Target, methylated-DNA--[protein]-cysteine S-methyltransferase from Alphaproteobacteria: MYNYNEITFKTSLGNIQLASKNKEIVSIQFTTKNLKQSNLALLNKAKKQIEEYILGQRKLFDIKINPEGTEFQKTVWKKLYTIPYGKTVSYLKLANSLNTSPRAIGNACGKNPLLIVIPCHRVLSIKKELTGFSALGGIITKKKLLKIENIKI
Binder, starting design: QNLTDDELFEIFRVAAGRYYDKKDEASLEEAKRIHRETLKTASPELREDIDYQIEGAEKHWEEYKKRNQ

Everything below is computed, not measured: a model predicted each complex, and the changes in binding come from its assessment of those predicted interfaces.

## Step 1: R to E at position 13, A to N at position 16

Both positions are on the binder's first helix. R13 was heavily engaged: it lay against the target's L60, F61 and Y81, formed a salt bridge with D62, and hydrogen-bonded to Y81 and to the backbone of F61 and I63. A16 only grazed L60. Modeling suggested that, upon this pair of substitutions, the binder lost a great deal of affinity for the target. Neither new side chain could be placed reliably. E13 would bring a negative charge towards D62, a likely problem, but the pair doesn't show how much each substitution cost. The starting design remained the working design.

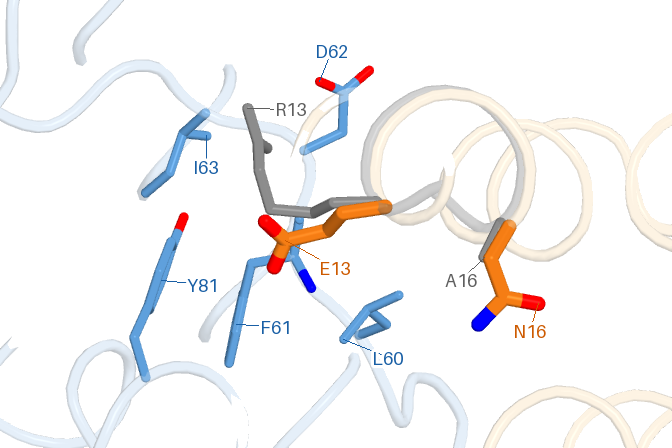
R to E at position 13 and A to N at position 16, laid onto the earlier pose, with the old side chains in gray, the new ones in orange, and the target's L60, F61, D62, I63 and Y81 in blue. In every panel, a dashed line is a polar contact in that particular model; the text follows the consensus of the predictions, so the two can differ.

## Step 2: D to N at position 6, F to Q at position 9

Nearer the start of the same helix, D6 made a salt bridge with the target's K78, and F9 sat against Y81 and T82. The double substitution was predicted to reduce affinity for the target sharply. The model gave no dependable position for N6 or Q9. N cannot form the salt bridge, and Q is polar where F had offered an aromatic face, so either loss could have contributed. The starting design was kept.

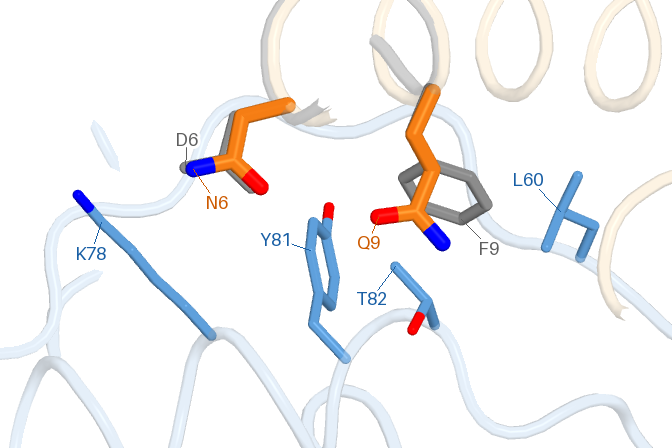
D to N at position 6 and F to Q at position 9, laid onto the earlier pose, near the target's L60, K78, Y81 and T82.

## Step 3: K to R at position 23, E to A at position 48

K23, in the loop after the first helix, came only lightly near the target's E52 and Q57. E48, on the third helix, had a similarly slight contact with K87. Note re this pair: it was predicted to weaken affinity for the target by a wide margin. Yet R23 gained a salt bridge with E52 and a hydrogen bond to the backbone of Q57. A48 had no lasting contact, and R13 lost its contact with L60 and its hydrogen bond to the backbone of I63. These contacts don't readily account for so large a drop, and the two substitutions were not separated. Neither was carried forward.

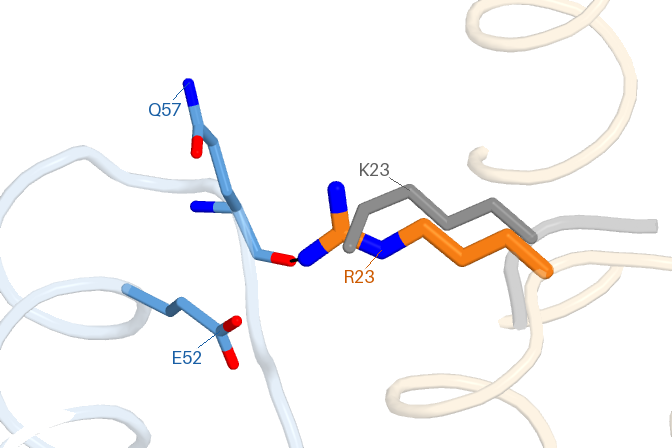
K to R at position 23, beside the target's E52 and Q57.

## Step 4: G to A at position 17

G17 faces the target from the middle of the first helix, where its backbone hydrogen-bonded to R58. In silico, the affinity of the variant with A17 was on par with that of the working design. The backbone hydrogen bond survived, and the added methyl group touched L60, F61 and D62. Meanwhile F12 and R13 lost contact with L60, and R13 also came away from F61. The new contacts may simply have offset the lost ones. G17 stayed in the working design.

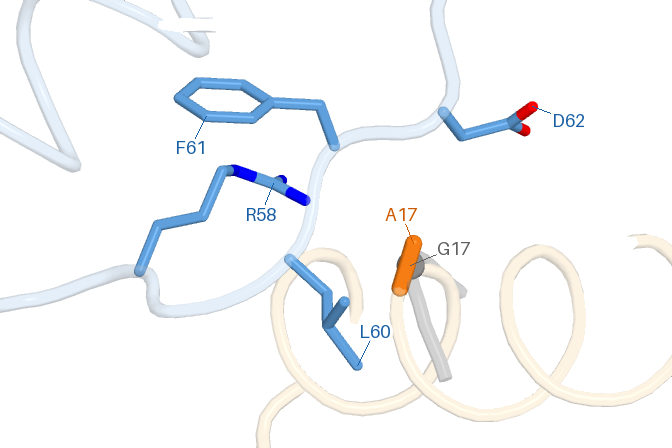
G to A at position 17, with the target's R58, L60, F61 and D62.

## Step 5: Y to L at position 52

On the third helix, Y52 rested against the target's P84 and K87. Owing to the change to L, the complex was expected to stay about as strong as before. L52 still lay against P84 but no longer reached K87, while the binder's Q53 picked up contact with L60. P84 is nonpolar, so an aliphatic side chain probably serves there about as well as an aromatic one. The working design still had Y52.

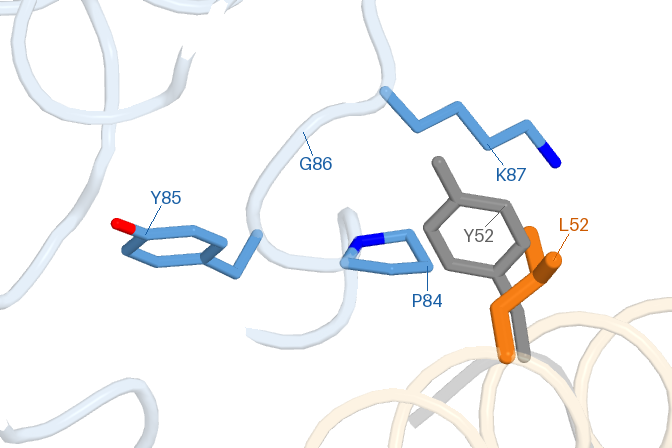
Y to L at position 52, near the target's P84, Y85, G86 and K87.

## Step 6: A to T at position 16

This step changed position 16 alone. As before, A16 made only slight contact with the target's L60. Modeling suggested that, upon the change to T, the binder lost much of its affinity for the target. The new side chain had no reliable placement. T is larger than A and also polar, so a lack of room beside L60 is a plausible reason. A16 was retained.

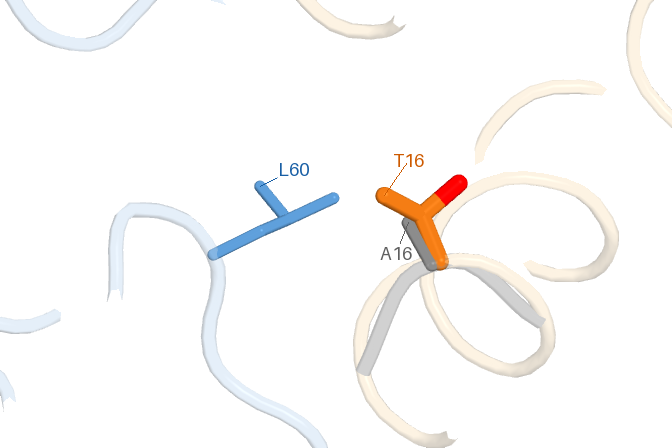
A to T at position 16, beside the target's L60.

## Step 7: D to N at position 49, Y to L at position 52

Both residues are on the third helix, and both leaned on the target's P84, with Y52 also touching K87. The paired substitution was predicted to enhance affinity for the target. N49 kept its contact with P84 and added a hydrogen bond to the backbone of T82, while L52 touched both P84 and K87. The new hydrogen bond is a likely contributor. Since Y to L at position 52 had been neutral alone, the gain appears to need N49, either by itself or in combination with L52. Both substitutions entered the working design.

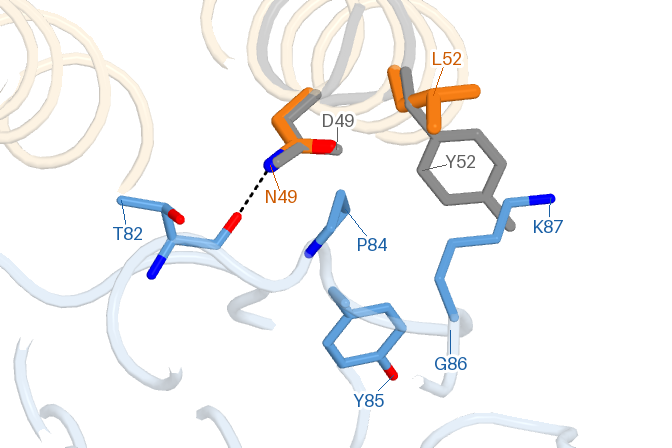
D to N at position 49 and Y to L at position 52, with the target's T82, P84, Y85, G86 and K87.

## Step 8: D to E at position 21

D21, towards the end of the first helix, formed a salt bridge with the target's R58 but also sat near two acids, E52 and D62. Note re D to E at position 21: it was predicted to weaken affinity for the target, though not drastically. E21 kept the salt bridge with R58, added one with the target's K48, and remained close to E52. On contacts alone this looks no poorer, so they don't explain the decline. E is one methylene longer than D, and that extra length may not have suited the site. D21 stayed.

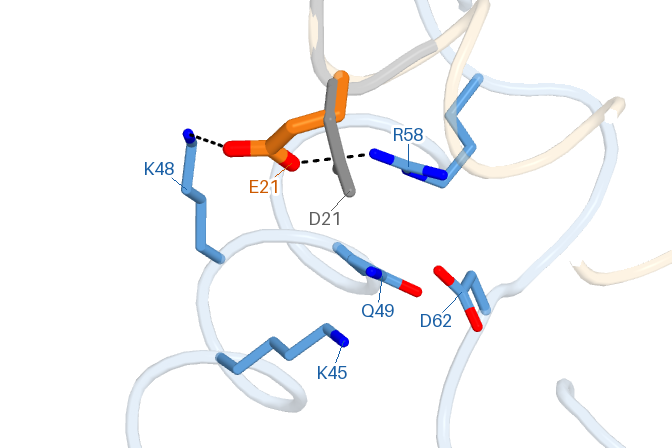
D to E at position 21, among the target's K45, K48, Q49, R58 and D62.

## Step 9: F to L at position 12, R to M at position 18

F12 lay against the target's L60, and R18 was only marginally in contact with D62. In silico, the double variant's affinity declined greatly relative to the working design. Neither L12 nor M18 settled into a trustworthy position. F to L gives up an aromatic ring, and R to M removes a positive charge near an acid. Either could matter, and the pair doesn't say which did. Both original residues were kept.

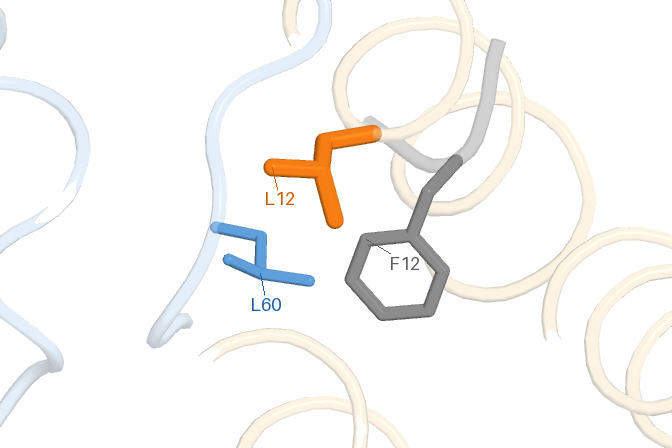
F to L at position 12, beside the target's L60.

## Step 10: G to Y at position 17

In the working design, position 17 was still G, its backbone hydrogen-bonded to the target's R58. Owing to the change to Y, the modelled complex weakened severely. No dependable placement was found for the new side chain. Y is far larger than G, and there was probably no space for it so close to the target. G17 remained.

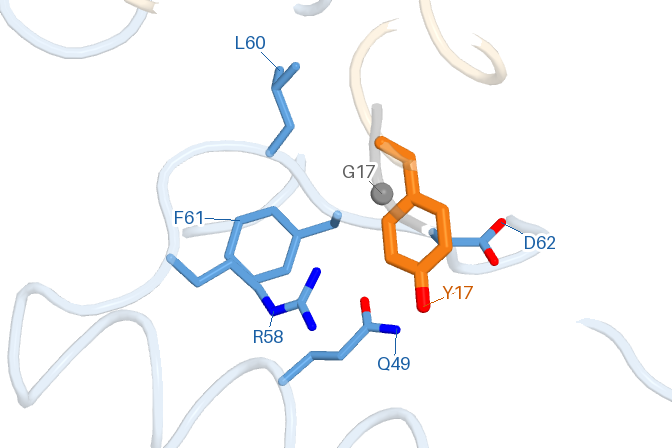
G to Y at position 17, with the target's Q49, R58, L60, F61 and D62.

## Step 11: G to A at position 17

The same substitution as in step 4 was now made with N49 and L52 in place. G17 again contributed its backbone hydrogen bond to R58. Modeling suggested that, upon the change to A, the binder gained affinity for the target. A17 kept that hydrogen bond and touched L60, F61 and D62, while F12 lost its contact with L60 and R13 its hydrogen bond to the backbone of I63. The small nonpolar methyl group probably helped fill the space beside L60 and F61. Because the same change had been neutral before, its value seems to depend on the rest of the interface. A17 joined the working design.

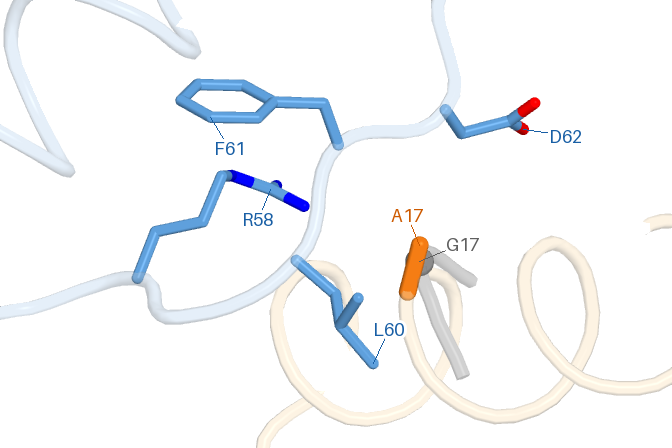
G to A at position 17 in the updated design, with the target's R58, L60, F61 and D62.

## Step 12: D to E at position 6

D6 held its salt bridge with the target's K78. The D to E substitution at position 6 was predicted to reduce affinity for the target, a clear but not extreme loss. E6 preserved the salt bridge and lay along K78 as well. Elsewhere, the binder's Q53 lost a hydrogen bond to the backbone of T82. The charge was unchanged, so the longer side chain may have disturbed the fit, though the contacts leave this uncertain. D6 was kept.

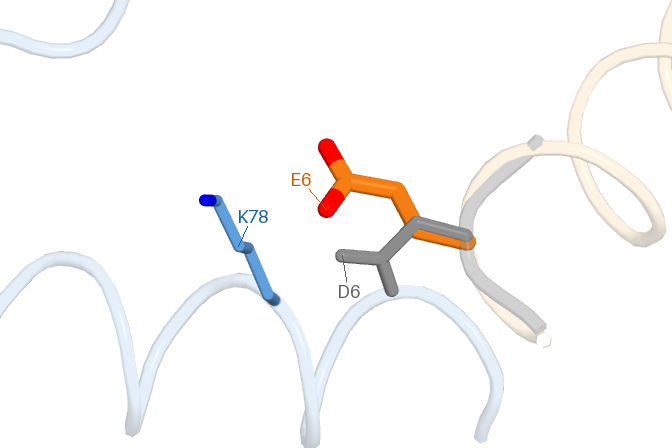
D to E at position 6, facing the target's K78.

## Step 13: Y to W at position 20

Y20, on the first helix, covered the target's R58, K59 and L60. Note re Y to W at position 20: it was predicted to leave affinity for the target as it was. W20 covered the same three residues. Around it, R13 gained contact with L60 and L46 with T82, while A17 lost its backbone hydrogen bond to R58 and its contact with F61. Both side chains are large and aromatic, which probably explains why they were interchangeable here. The working design retained Y20.

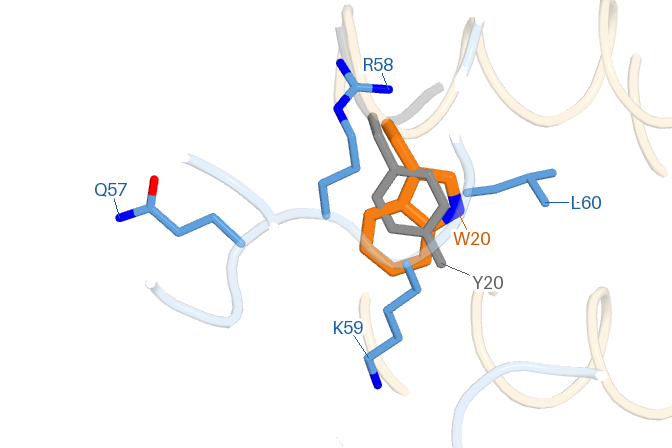
Y to W at position 20, against the target's Q57, R58, K59 and L60.

## Step 14: F to I at position 9

F9 sat against the target's Y81 and T82. In silico, the affinity of the variant with I9 declined steeply relative to the working design. I9 held no stable contact with the target, and N49 lost both its contact with P84 and a hydrogen bond to T82. I is nonpolar like F but smaller and not aromatic, so hydrophobicity alone was apparently not enough beside Y81. F9 stayed.

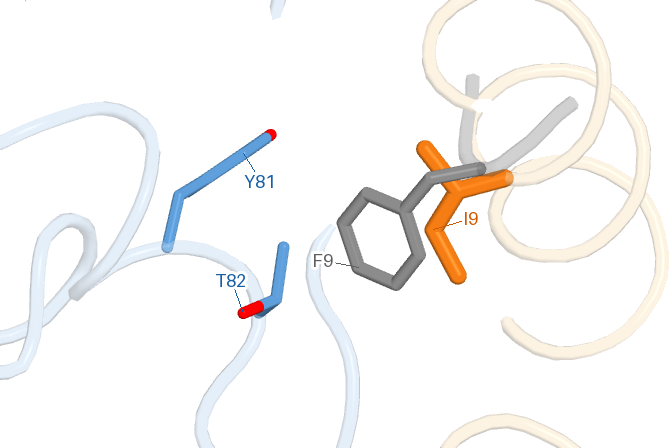
F to I at position 9, near the target's Y81 and T82.

## Step 15: Q to N at position 53

Q53, on the third helix, touched the target's L60 and P84 and hydrogen-bonded to the backbone of T82. Owing to the change to N, the complex was expected to remain as strong as before. The shorter N53 kept only the contact with L60. The contacts given up were therefore probably worth little to the predicted binding. Q53 remained in the working design.

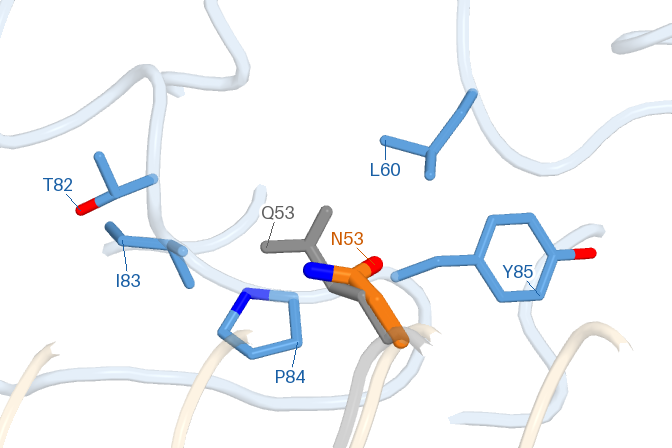
Q to N at position 53, with the target's L60, T82, I83, P84 and Y85.

## Step 16: A to E at position 17

A17 touched the target's L60, F61 and D62, and its backbone hydrogen-bonded to R58. Modeling suggested that, upon the change to E, the binder lost a large share of its affinity for the target. The predicted pose itself shifted. In the new one, E17 lay against R58, K59 and L60 and hydrogen-bonded to the backbone of K59 and L60. E is both bulkier than A and charged, and the old arrangement probably could not accommodate it. A17 was kept.

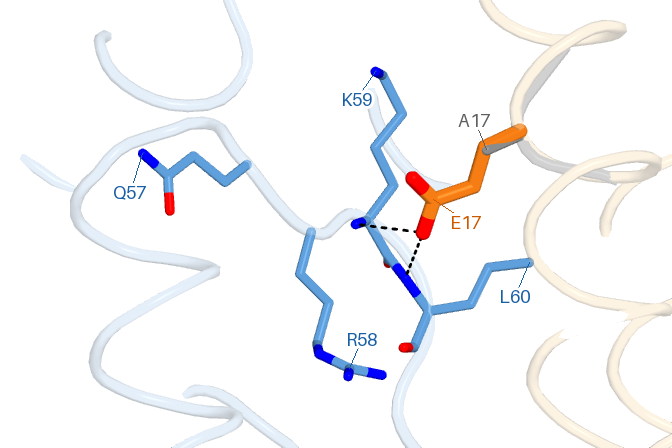
A to E at position 17, with the old binder laid onto the new pose, near the target's Q57, R58, K59 and L60.

## Step 17: Q to D at position 53

Q53 was still in place, touching L60 and P84 and hydrogen-bonded to the backbone of T82. The Q to D substitution at position 53 was predicted to enhance affinity for the target. D53 kept only the contact with L60, just as N53 had, so the contacts don't show where the gain came from. N and D are nearly the same size, which points to the negative charge, perhaps favorable on a target surface with several lysines. D53 was added to the working design.

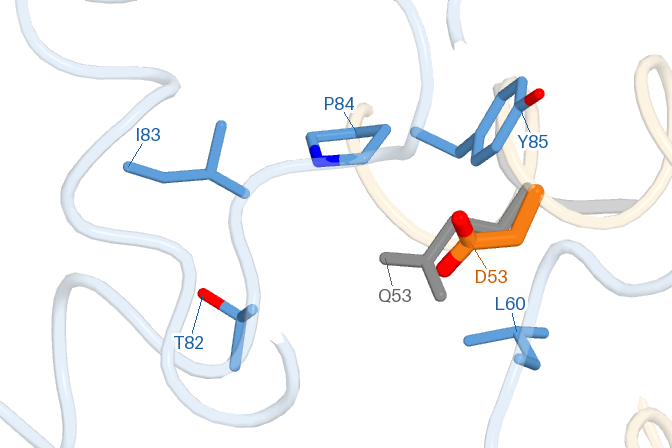
Q to D at position 53, with the target's L60, T82, I83, P84 and Y85.

## Step 18: D to Y at position 6, F to L at position 12

D6 formed its salt bridge with the target's K78, while F12 now only brushed L60. Note re this pair: it was predicted to weaken affinity for the target by a large margin. Y6 lay against K78 and Y81 but could not replace the salt bridge, and L12 had no steady contact. Losing the charge opposite K78 is a likely part of the cost, though the share due to L12 is unknown. Neither substitution was kept.

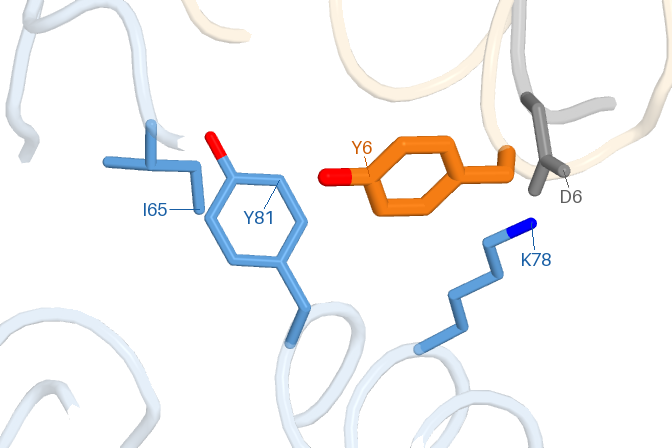
D to Y at position 6, near the target's I65, K78 and Y81.

## The final design

The best design overall was the one reached in step 17. It carries A17, N49, L52 and D53, and its predicted affinity is far better than that of the starting design.

Final design: QNLTDDELFEIFRVAAARYYDKKDEASLEEAKRIHRETLKTASPELRENIDLDIEGAEKHWEEYKKRNQ

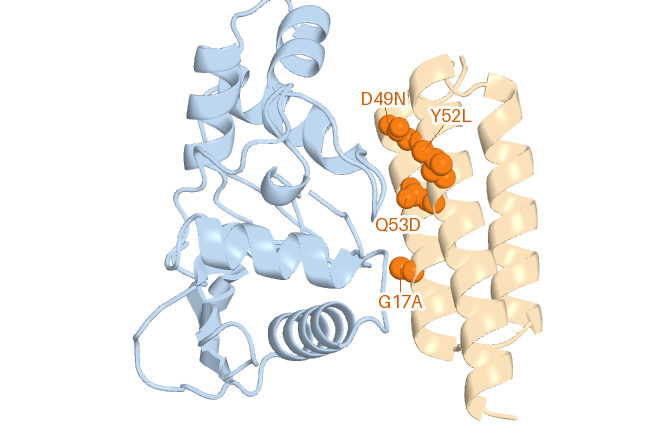
The whole final complex, with the target in pale blue, the binder in pale orange, and the side chains that differ from the start as orange spheres.

## What this target wants from a binder

The predictions favor a first helix that presents an aromatic side chain at position 9, against the target's Y81 and T82. I failed there alone, and Q failed as part of a pair. Position 20 wants a large aromatic over R58, K59 and L60, and either Y or W serves. Positions 16 and 17 sit close to the target and call for small residues: T at 16, and Y or E at 17, were each predicted to be very costly. A at 17 was neutral at first and helpful only once N49 and L52 were present.

Charge matters around this core. D is favored at position 6, opposite K78, and at position 21, opposite R58; lengthening either to E was predicted to hurt. R13 bonds with F61 and Y81 in the final model and looks worth keeping, but it was changed only alongside A16. F12 is likewise unresolved, since L appeared there only in losing pairs.

On the third helix, the predictions favor N at position 49, which hydrogen-bonds to T82, together with L at 52 against P84 and K87. At position 53, D was preferred, while N and Q were equivalent. The things to avoid are bulk at 16 and 17, loss of the aromatic ring at 9, and longer acids at 6 and 21. The roles of positions 18, 23 and 48 remain open, as each was changed only in a pair.